Mutating a nanobody against a YlxR family protein

The target was a YlxR family protein from Bacillota, with the sequence: MKKPVVRTCIACRQEKEKKQMLRIVRDKDGNIKLDFTGKASGRGAYICDDPACIEKCVRHKLIGRALNAPVSDEVYEYIAKEYAKSKN

The starting nanobody, numbered sequentially along the chain, was: DVQLVESGGGLVQAGGSLGLSCAASGTISSTDDMGWYRQAPGKQREMVATSINEDRTDYADSAKGRFTISRDNAKNTVYLQMNSLKPEDTAVYYCNYEKFGGLFRRRNYWGQGTQVTVSS

In silico complex, binder last:
């Protein structure tokens, strides 16, 4: 059994167990999305499952910096909406 | 609510240095942003530097290389070290606190401002 894997939130910079976080993934086609399974292929960044962290991420465009890739405003709007929808 | 206490402004000759500080109290969090804005006479308020987290700060082009923002989360205090000051840096400098209260619930708090005057 492996030790719990920790990741750093791109918004608040706190370390938490990976299973307590949301994963933002850039797939093989370059699309950016929330990975609710944690199993999607691609380079990932992690963020707390916390609306304050999502809001900060959108405010400062933190996904593009974390993934070293351009990410449009429309993608940030999409991710914020998907997060809000997932909490209903 | 967030309260901000600024200090450090004054009169300095061109080429000189000043340090500003701003302490936050009230309903605060290390996740919130702290930063500095300035407003010169006849101009709109502009961002100077923002401390977003430990490994990210944003600087206005006019501040890069001369100004350094730092943050002490234990004291909830943000600092701005201003070096190589120019007359163009003359402005009222405002501490900013941007609170992330939840999705679409951002709130901004502002200090009273402190005058920085750079004489030639």
């Amino acid at each position: 059994m492996k030790k719990p894997v920790v990741r750093t939130c791109i918004a608040c910079r706190q370390e938490k167990e990976k299973k307590q976080m949301l994963r933002i993934v850039r797939d093989k086609d370059g699309n950016i999305k929330l990975d609710f399974t944690g199993k999607a292929s691609g380079r990932g960044a992690y963020i707390c499952d916390d609306p304050a962290c999502i809001e900060k991420c959108v405010r400062h465009k933190l996904i593009g910096r974390a993934l070293n890739a351009p990410v449009s405003d429309e993608v940030y709007e999409y991710i914020a909406k998907e997060y809000a929808k997932s909490k209903n | 609510d967030v309260q901000l206490v600024e200090s450090g402004g004054g009169l300095v000759q061109a080429g000189g240095s000043l340090g500003l500080s701003c302490a936050a109290s009230g309903t605060i969090s290390s996740t919130d942003d702290m930063g500095w804005y300035r407003q010169a006479p006849g101009k709109q308020r502009e961002m100077v530097a923002t401390s977003i987290n430990e490994d990210r700060t944003d600087y206005a082009d006019s501040a890069k290389g001369r100004f350094t923002i730092s943050r002490d989360n234990a004291k909830n205090t943000v600092y701005l070290q201003m070096n190589s000051l120019k007359p163009e840096d003359t402005a009222v400098y405002y501490c900013n606190y941007e609170k992330f209260g939840g999705l679409f619930r951002r709130r901004n708090y502002w200090g009273q401002g402190t005058q920085v005057t750079v004489s030639s």

All structures and effects described here came from computation, and none was measured in an experiment.

Round 1 tried Ile52→Gln in the binder's CDR2, which was expected to leave affinity about the same. Isoleucine had packed against the target's His60 and hydrogen-bonded to the target's Lys56 through the backbone, and glutamine did likewise. A backbone bond needs no particular side chain, and glutamine's carbon stem could presumably supply the packing. Some CDR3 contacts shifted too, but the starting design remained the running best.

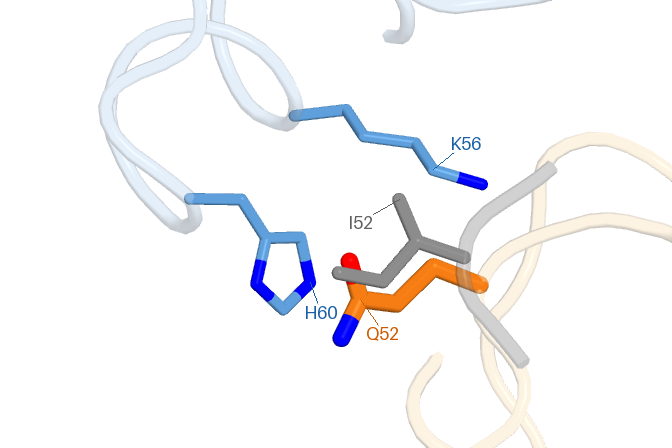
Ile52→Gln beside the target's Lys56 and His60, with the old side chain in gray, the new one in orange and target residues in blue. These views use one predicted model apiece and draw its polar contacts as dashes; the text counts only contacts that most of the models share.

In round 2, Phe104→Tyr in CDR3 was expected to enhance affinity, and it joined the running best. The mutation added a hydroxyl to the aromatic ring, making its tip more polar. Both residues made a backbone hydrogen bond with the target's Glu55, however, so the contacts did not explain the gain.

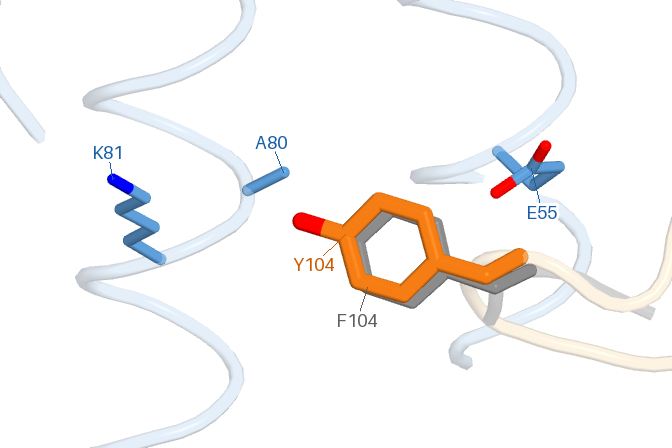
Phe104→Tyr with the target's Glu55, Ala80 and Lys81.

Round 3 introduced Thr31→Ile in CDR1. Enhanced affinity was expected, and the mutation was carried forward. Isoleucine kept threonine's backbone hydrogen bond with the target's Lys56 and packed against the target's Ala11, Cys12, Ala52 and Lys56, where a loop meets a helix. Alanine, cysteine and the stem of a lysine offer a largely nonpolar surface, which a larger hydrocarbon side chain probably covered better than threonine could. Elsewhere, the binder's Arg56 gained a hydrogen bond to the backbone of the target's His60, and the binder's Gly101 gained a backbone bond with the target's Glu55.

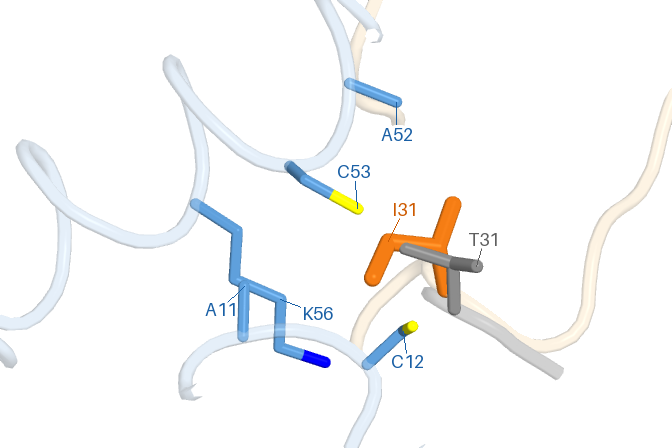
Thr31→Ile among the target's Ala11, Cys12, Ala52, Cys53 and Lys56.

Round 4 tested Tyr104→His, with no appreciable change in affinity expected. In the running best, Tyr104 now only grazed the target's Glu55, and the smaller histidine ring found no lasting contact. There seemed to be little interaction to lose here, and tyrosine stayed.

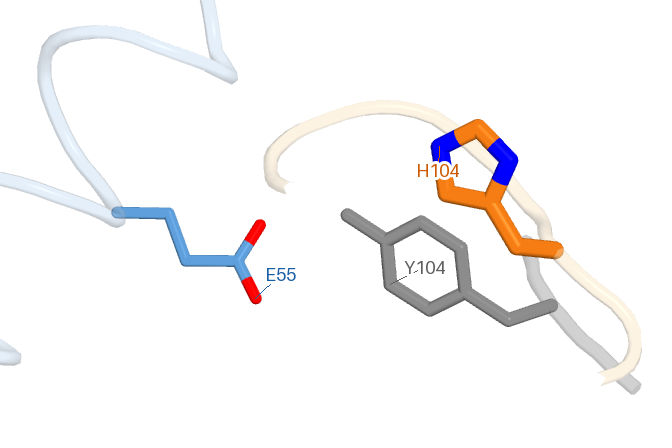
Tyr104→His near the target's Glu55.

Tyr104→Asp, in round 5, was likewise expected to be neutral and was not adopted. Aspartate made no persistent contact with the target. An acid held close to the target's Glu55 should be repelled, so this tolerance suggested that the side chain could stay out in solvent.

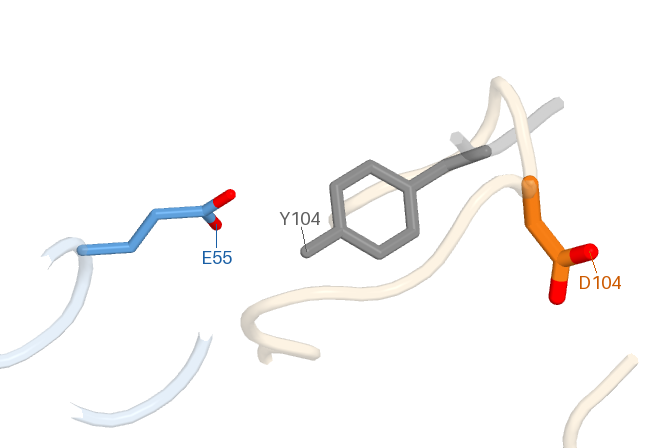
Tyr104→Asp near the target's Glu55.

Round 6 combined Phe100→Glu + Tyr104→His in CDR3, a pair expected to reduce affinity sharply. The variant could not be placed reliably on the target and was dropped. Phe100 had lain against the target's Ala52, Glu55, Lys56 and Arg59, along one face of a helix. Although most of those residues are charged, their carbon stems can form a bed for an aromatic ring. Since His104 alone had been neutral, Glu100 was the likely cause, perhaps because it removed that ring and brought a negative charge near the target's Glu55.

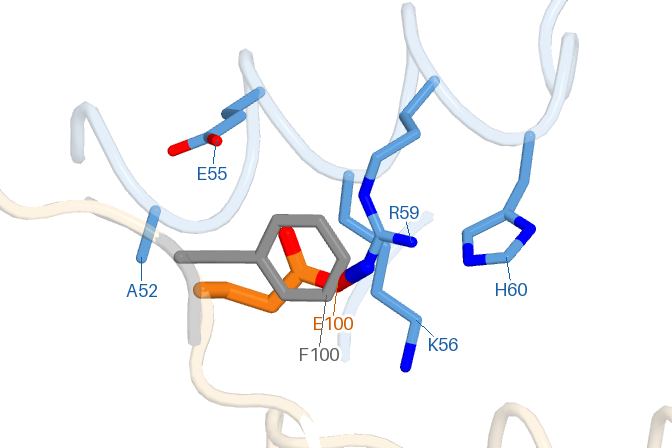
Phe100→Glu with the target's Ala52, Glu55, Lys56, Arg59 and His60.

For round 7, Ile52→Val + Asn53→Glu in CDR2 was expected to reduce affinity greatly, and the running best stood. Valine preserved isoleucine's contacts with the target's Lys56 and His60. Glutamate packed against the target's Arg13, on a strand, as asparagine had, and added a salt bridge to it. These contacts did not account for the loss. Crowding a third acid beside the binder's Glu54 and Asp55 may have been costly, but neither mutation was tested alone. A new salt bridge was evidently no guarantee of a better prediction.

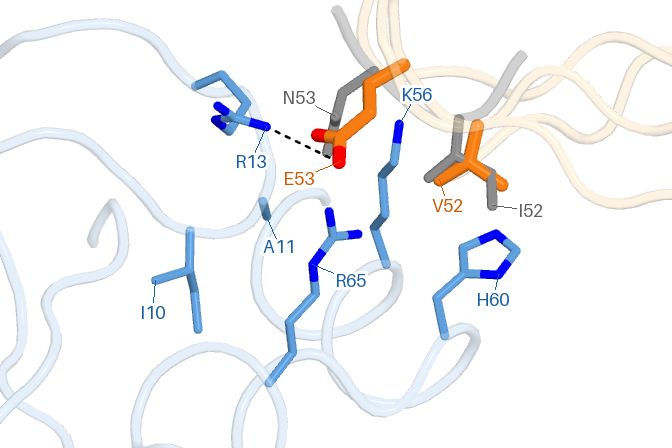
Ile52→Val + Asn53→Glu with the target's Ile10, Ala11, Arg13, Lys56, His60 and Arg65.

Round 8 paired Ile31→Trp + Phe100→Ile. A steep reduction in affinity was expected, and the pair was discarded. No dependable binding arrangement emerged, leaving only the old contacts to reason from. The binder's residues 31 and 100 had both packed against the target's Ala52 and Lys56. Tryptophan may have been too bulky for the first site, or branched isoleucine a poor substitute for the flat ring at the second. Keeping both positions hydrophobic was not enough.

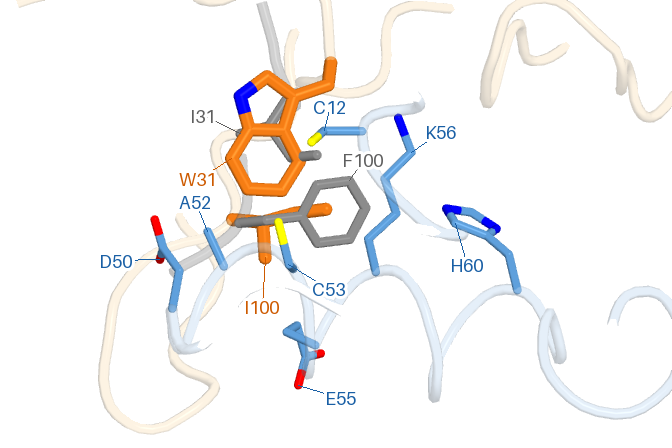
Ile31→Trp + Phe100→Ile with the target's Cys12, Asp50, Ala52, Cys53, Glu55, Lys56 and His60.

In round 9, Ile31→Leu + Asp33→Leu in CDR1 was also expected to reduce affinity severely and was not kept. The position of this variant on the target was uncertain. Asp33 had formed a salt bridge with the target's Lys56, and had both hydrogen-bonded to and packed against the target's His60. Leucine can supply neither polar interaction, which made it the more plausible culprit at position 33. Still, leucine branches differently from isoleucine and may also have fitted poorly at position 31.

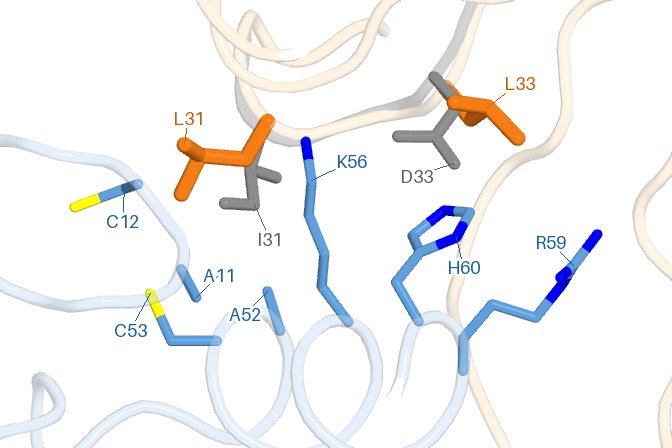
Ile31→Leu + Asp33→Leu, overlaid on the earlier design's pose, with the target's Ala11, Cys12, Ala52, Cys53, Lys56, Arg59 and His60.

Round 10 tried Tyr104→Asn, and affinity was expected to hold roughly steady. The small, neutral amide gave up tyrosine's marginal contact with the target's Glu55 and formed nothing stable in its place. The running best was unchanged.

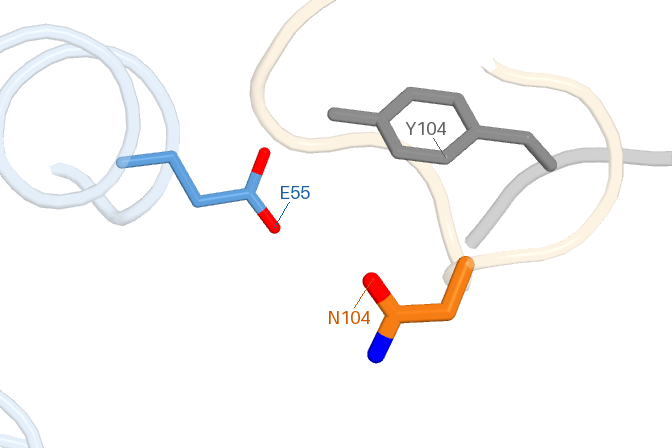
Tyr104→Asn near the target's Glu55, with the old binder overlaid on the new pose.

With Tyr104→Gln in round 11, the expected affinity again hardly moved, and tyrosine was retained. The longer amide engaged the target no more than asparagine had. Histidine, aspartate, asparagine and glutamine had now all matched tyrosine, so the gain in round 2 was unlikely to reflect a specific bond made by its hydroxyl. The position may simply have preferred something more polar than phenylalanine.

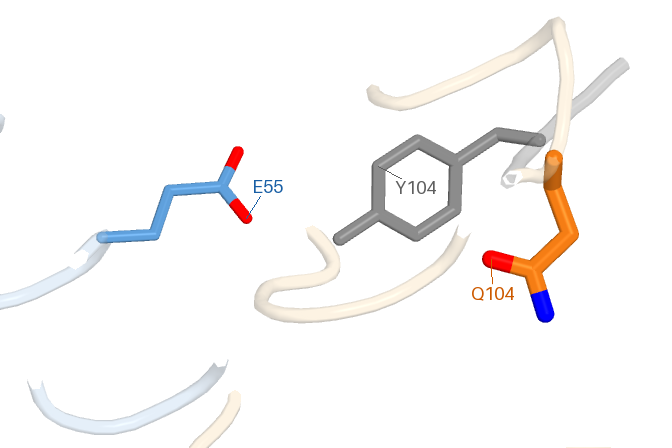
Tyr104→Gln near the target's Glu55.

Round 12 brought Ile31→Val + Glu98→Ile, which was expected to reduce affinity and was set aside. The shorter valine kept its contacts with the target's Cys12 and Lys56 and picked up the target's Cys53, but lost the target's Ala11 and Ala52. In CDR3, Glu98 had packed against the target's Arg59 and formed a salt bridge with it, whereas isoleucine merely brushed that arginine. Thinner packing, the missing charge pair or both could have been responsible.

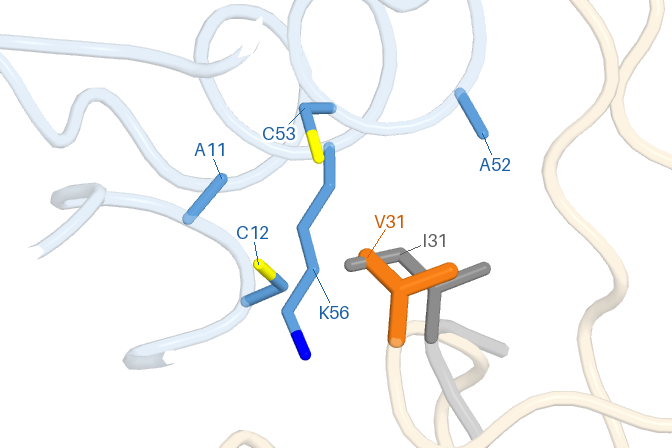
Ile31→Val among the target's Ala11, Cys12, Ala52, Cys53 and Lys56.

Reduced affinity was expected from Ile52→Asn + Asp55→Gln in round 13, so the running best stood. The binder's Asn52 still packed against the target's His60 but lacked the backbone bond with the target's Lys56. The binder's Asp55 had formed a salt bridge with the target's Arg13, and uncharged glutamine lost touch with the target. The binder's Asn53 also left that arginine, and the binder's Arg56 lost its bond to the target's His60 backbone. CDR2 seemed to have loosened as a whole, though the blame could not be divided between the mutations.

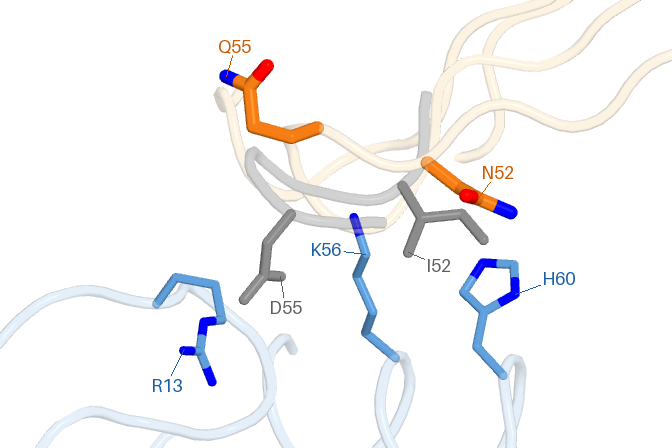
Ile52→Asn + Asp55→Gln with the target's Arg13, Lys56 and His60.

Round 14 made Phe100→Tyr + Arg107→Lys in CDR3. This pair was expected to enhance affinity, and both mutations entered the running best. Tyrosine kept the ring's packing against the target's Ala52, Glu55, Lys56 and Arg59 and added a hydrogen bond to the target's His60. Neither arginine nor lysine at position 107 had a lasting target contact. That made tyrosine the more plausible contributor, although no variant separated the two.

The surroundings adjusted as well. New salt bridges joined the binder's Glu54 to the target's Arg13 and the binder's Arg106 to the target's Glu55, while the binder's Ile31 traded the target's Ala11 for Cys53. The binder's Glu98 lost its packing against the target's Arg59, and Gly101 of the binder lost its backbone bond.

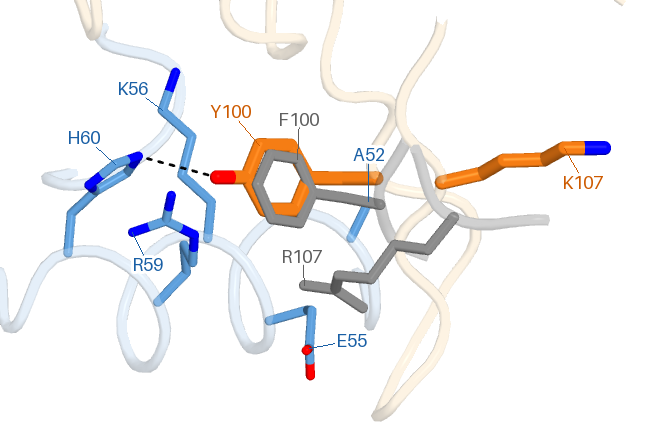
Phe100→Tyr + Arg107→Lys with the target's Ala52, Glu55, Lys56, Arg59 and His60.

In round 15, Arg106→Tyr in CDR3 was expected to reduce affinity drastically and was rejected. Arginine had packed against the target's Glu55 and Arg59, forming a salt bridge with the former despite sitting near the positive charge of the latter. Tyrosine still packed against the target's Arg59 but held the target's Glu55 only through a backbone hydrogen bond. The binder's Glu54 also lost its contacts with the target's Arg13. Relief from charge repulsion and new backbone bonds from the binder's Gly101 and Gly102 apparently could not make up for the lost salt bridges.

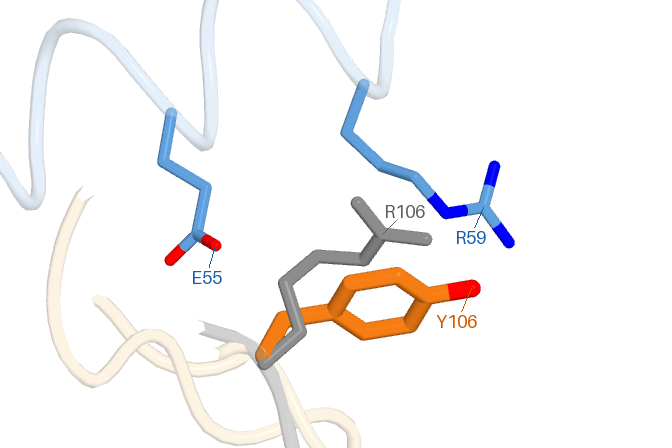
Arg106→Tyr with the target's Glu55 and Arg59.

Round 16 tested Asn53→Gly + Tyr100→Gly, for which a large reduction in affinity was expected, and neither mutation was kept. The variant had no trustworthy placement on the target. Glycine removed the side chain that had rested on the target's Arg13 and the ring that had covered the target's helix, and it probably made both loops more flexible. Every variant lacking an aromatic residue at position 100 had fared very poorly, although each also carried a second mutation.

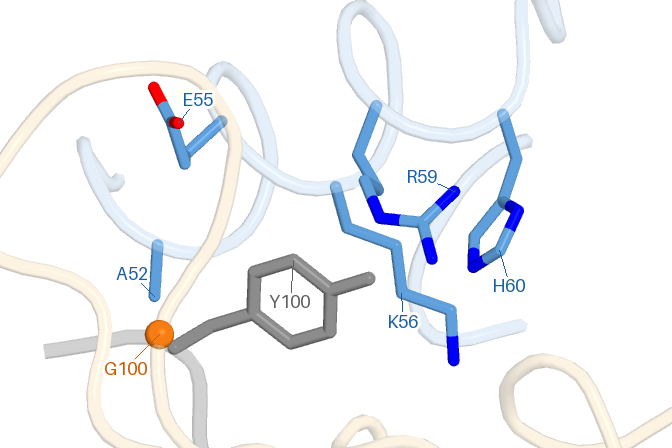
Tyr100→Gly, overlaid on the earlier design's pose, with the target's Ala52, Glu55, Lys56, Arg59 and His60.

The best design overall came from round 14 and carried Thr31→Ile + Phe100→Tyr + Phe104→Tyr + Arg107→Lys. Its interface was predicted with confidence, and it was expected to have greatly enhanced affinity relative to the start. Its sequence was: DVQLVESGGGLVQAGGSLGLSCAASGTISSIDDMGWYRQAPGKQREMVATSINEDRTDYADSAKGRFTISRDNAKNTVYLQMNSLKPEDTAVYYCNYEKYGGLYRRKNYWGQGTQVTVSS

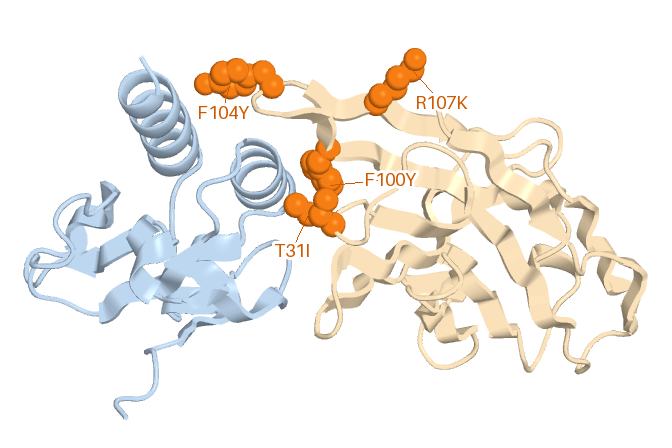
The whole final complex, with the target in pale blue, the binder in pale orange and the side chains that differ from the start as orange spheres.

The predictions favored a binder that covered the target's helical face from Ala52 to His60. At binder position 100, that meant an aromatic ring, with tyrosine also able to hydrogen-bond to the target's His60. At position 31, they favored a medium-sized hydrophobic side chain, isoleucine, against the target's Cys12, Ala52, Cys53 and Lys56. The binder's Ile52 added packing on the target's His60, and the binder's Leu103 rested on the target's Ile54 and Ala84.

Around this core, the favored design matched the target's charges. It placed acids at position 33 for the target's Lys56, at 98 for the target's Arg59, and at 54 and 55 for the target's Arg13, with arginine at 106 for the target's Glu55. Binder position 104 accepted a range of polar residues. The predictions argued against removing the ring at 100 or the arginine at 106. More tentatively, because these mutations came only in pairs, they argued against neutralizing the acids at 33, 55 or 98, replacing the isoleucine at 31, or adding another acid at 53.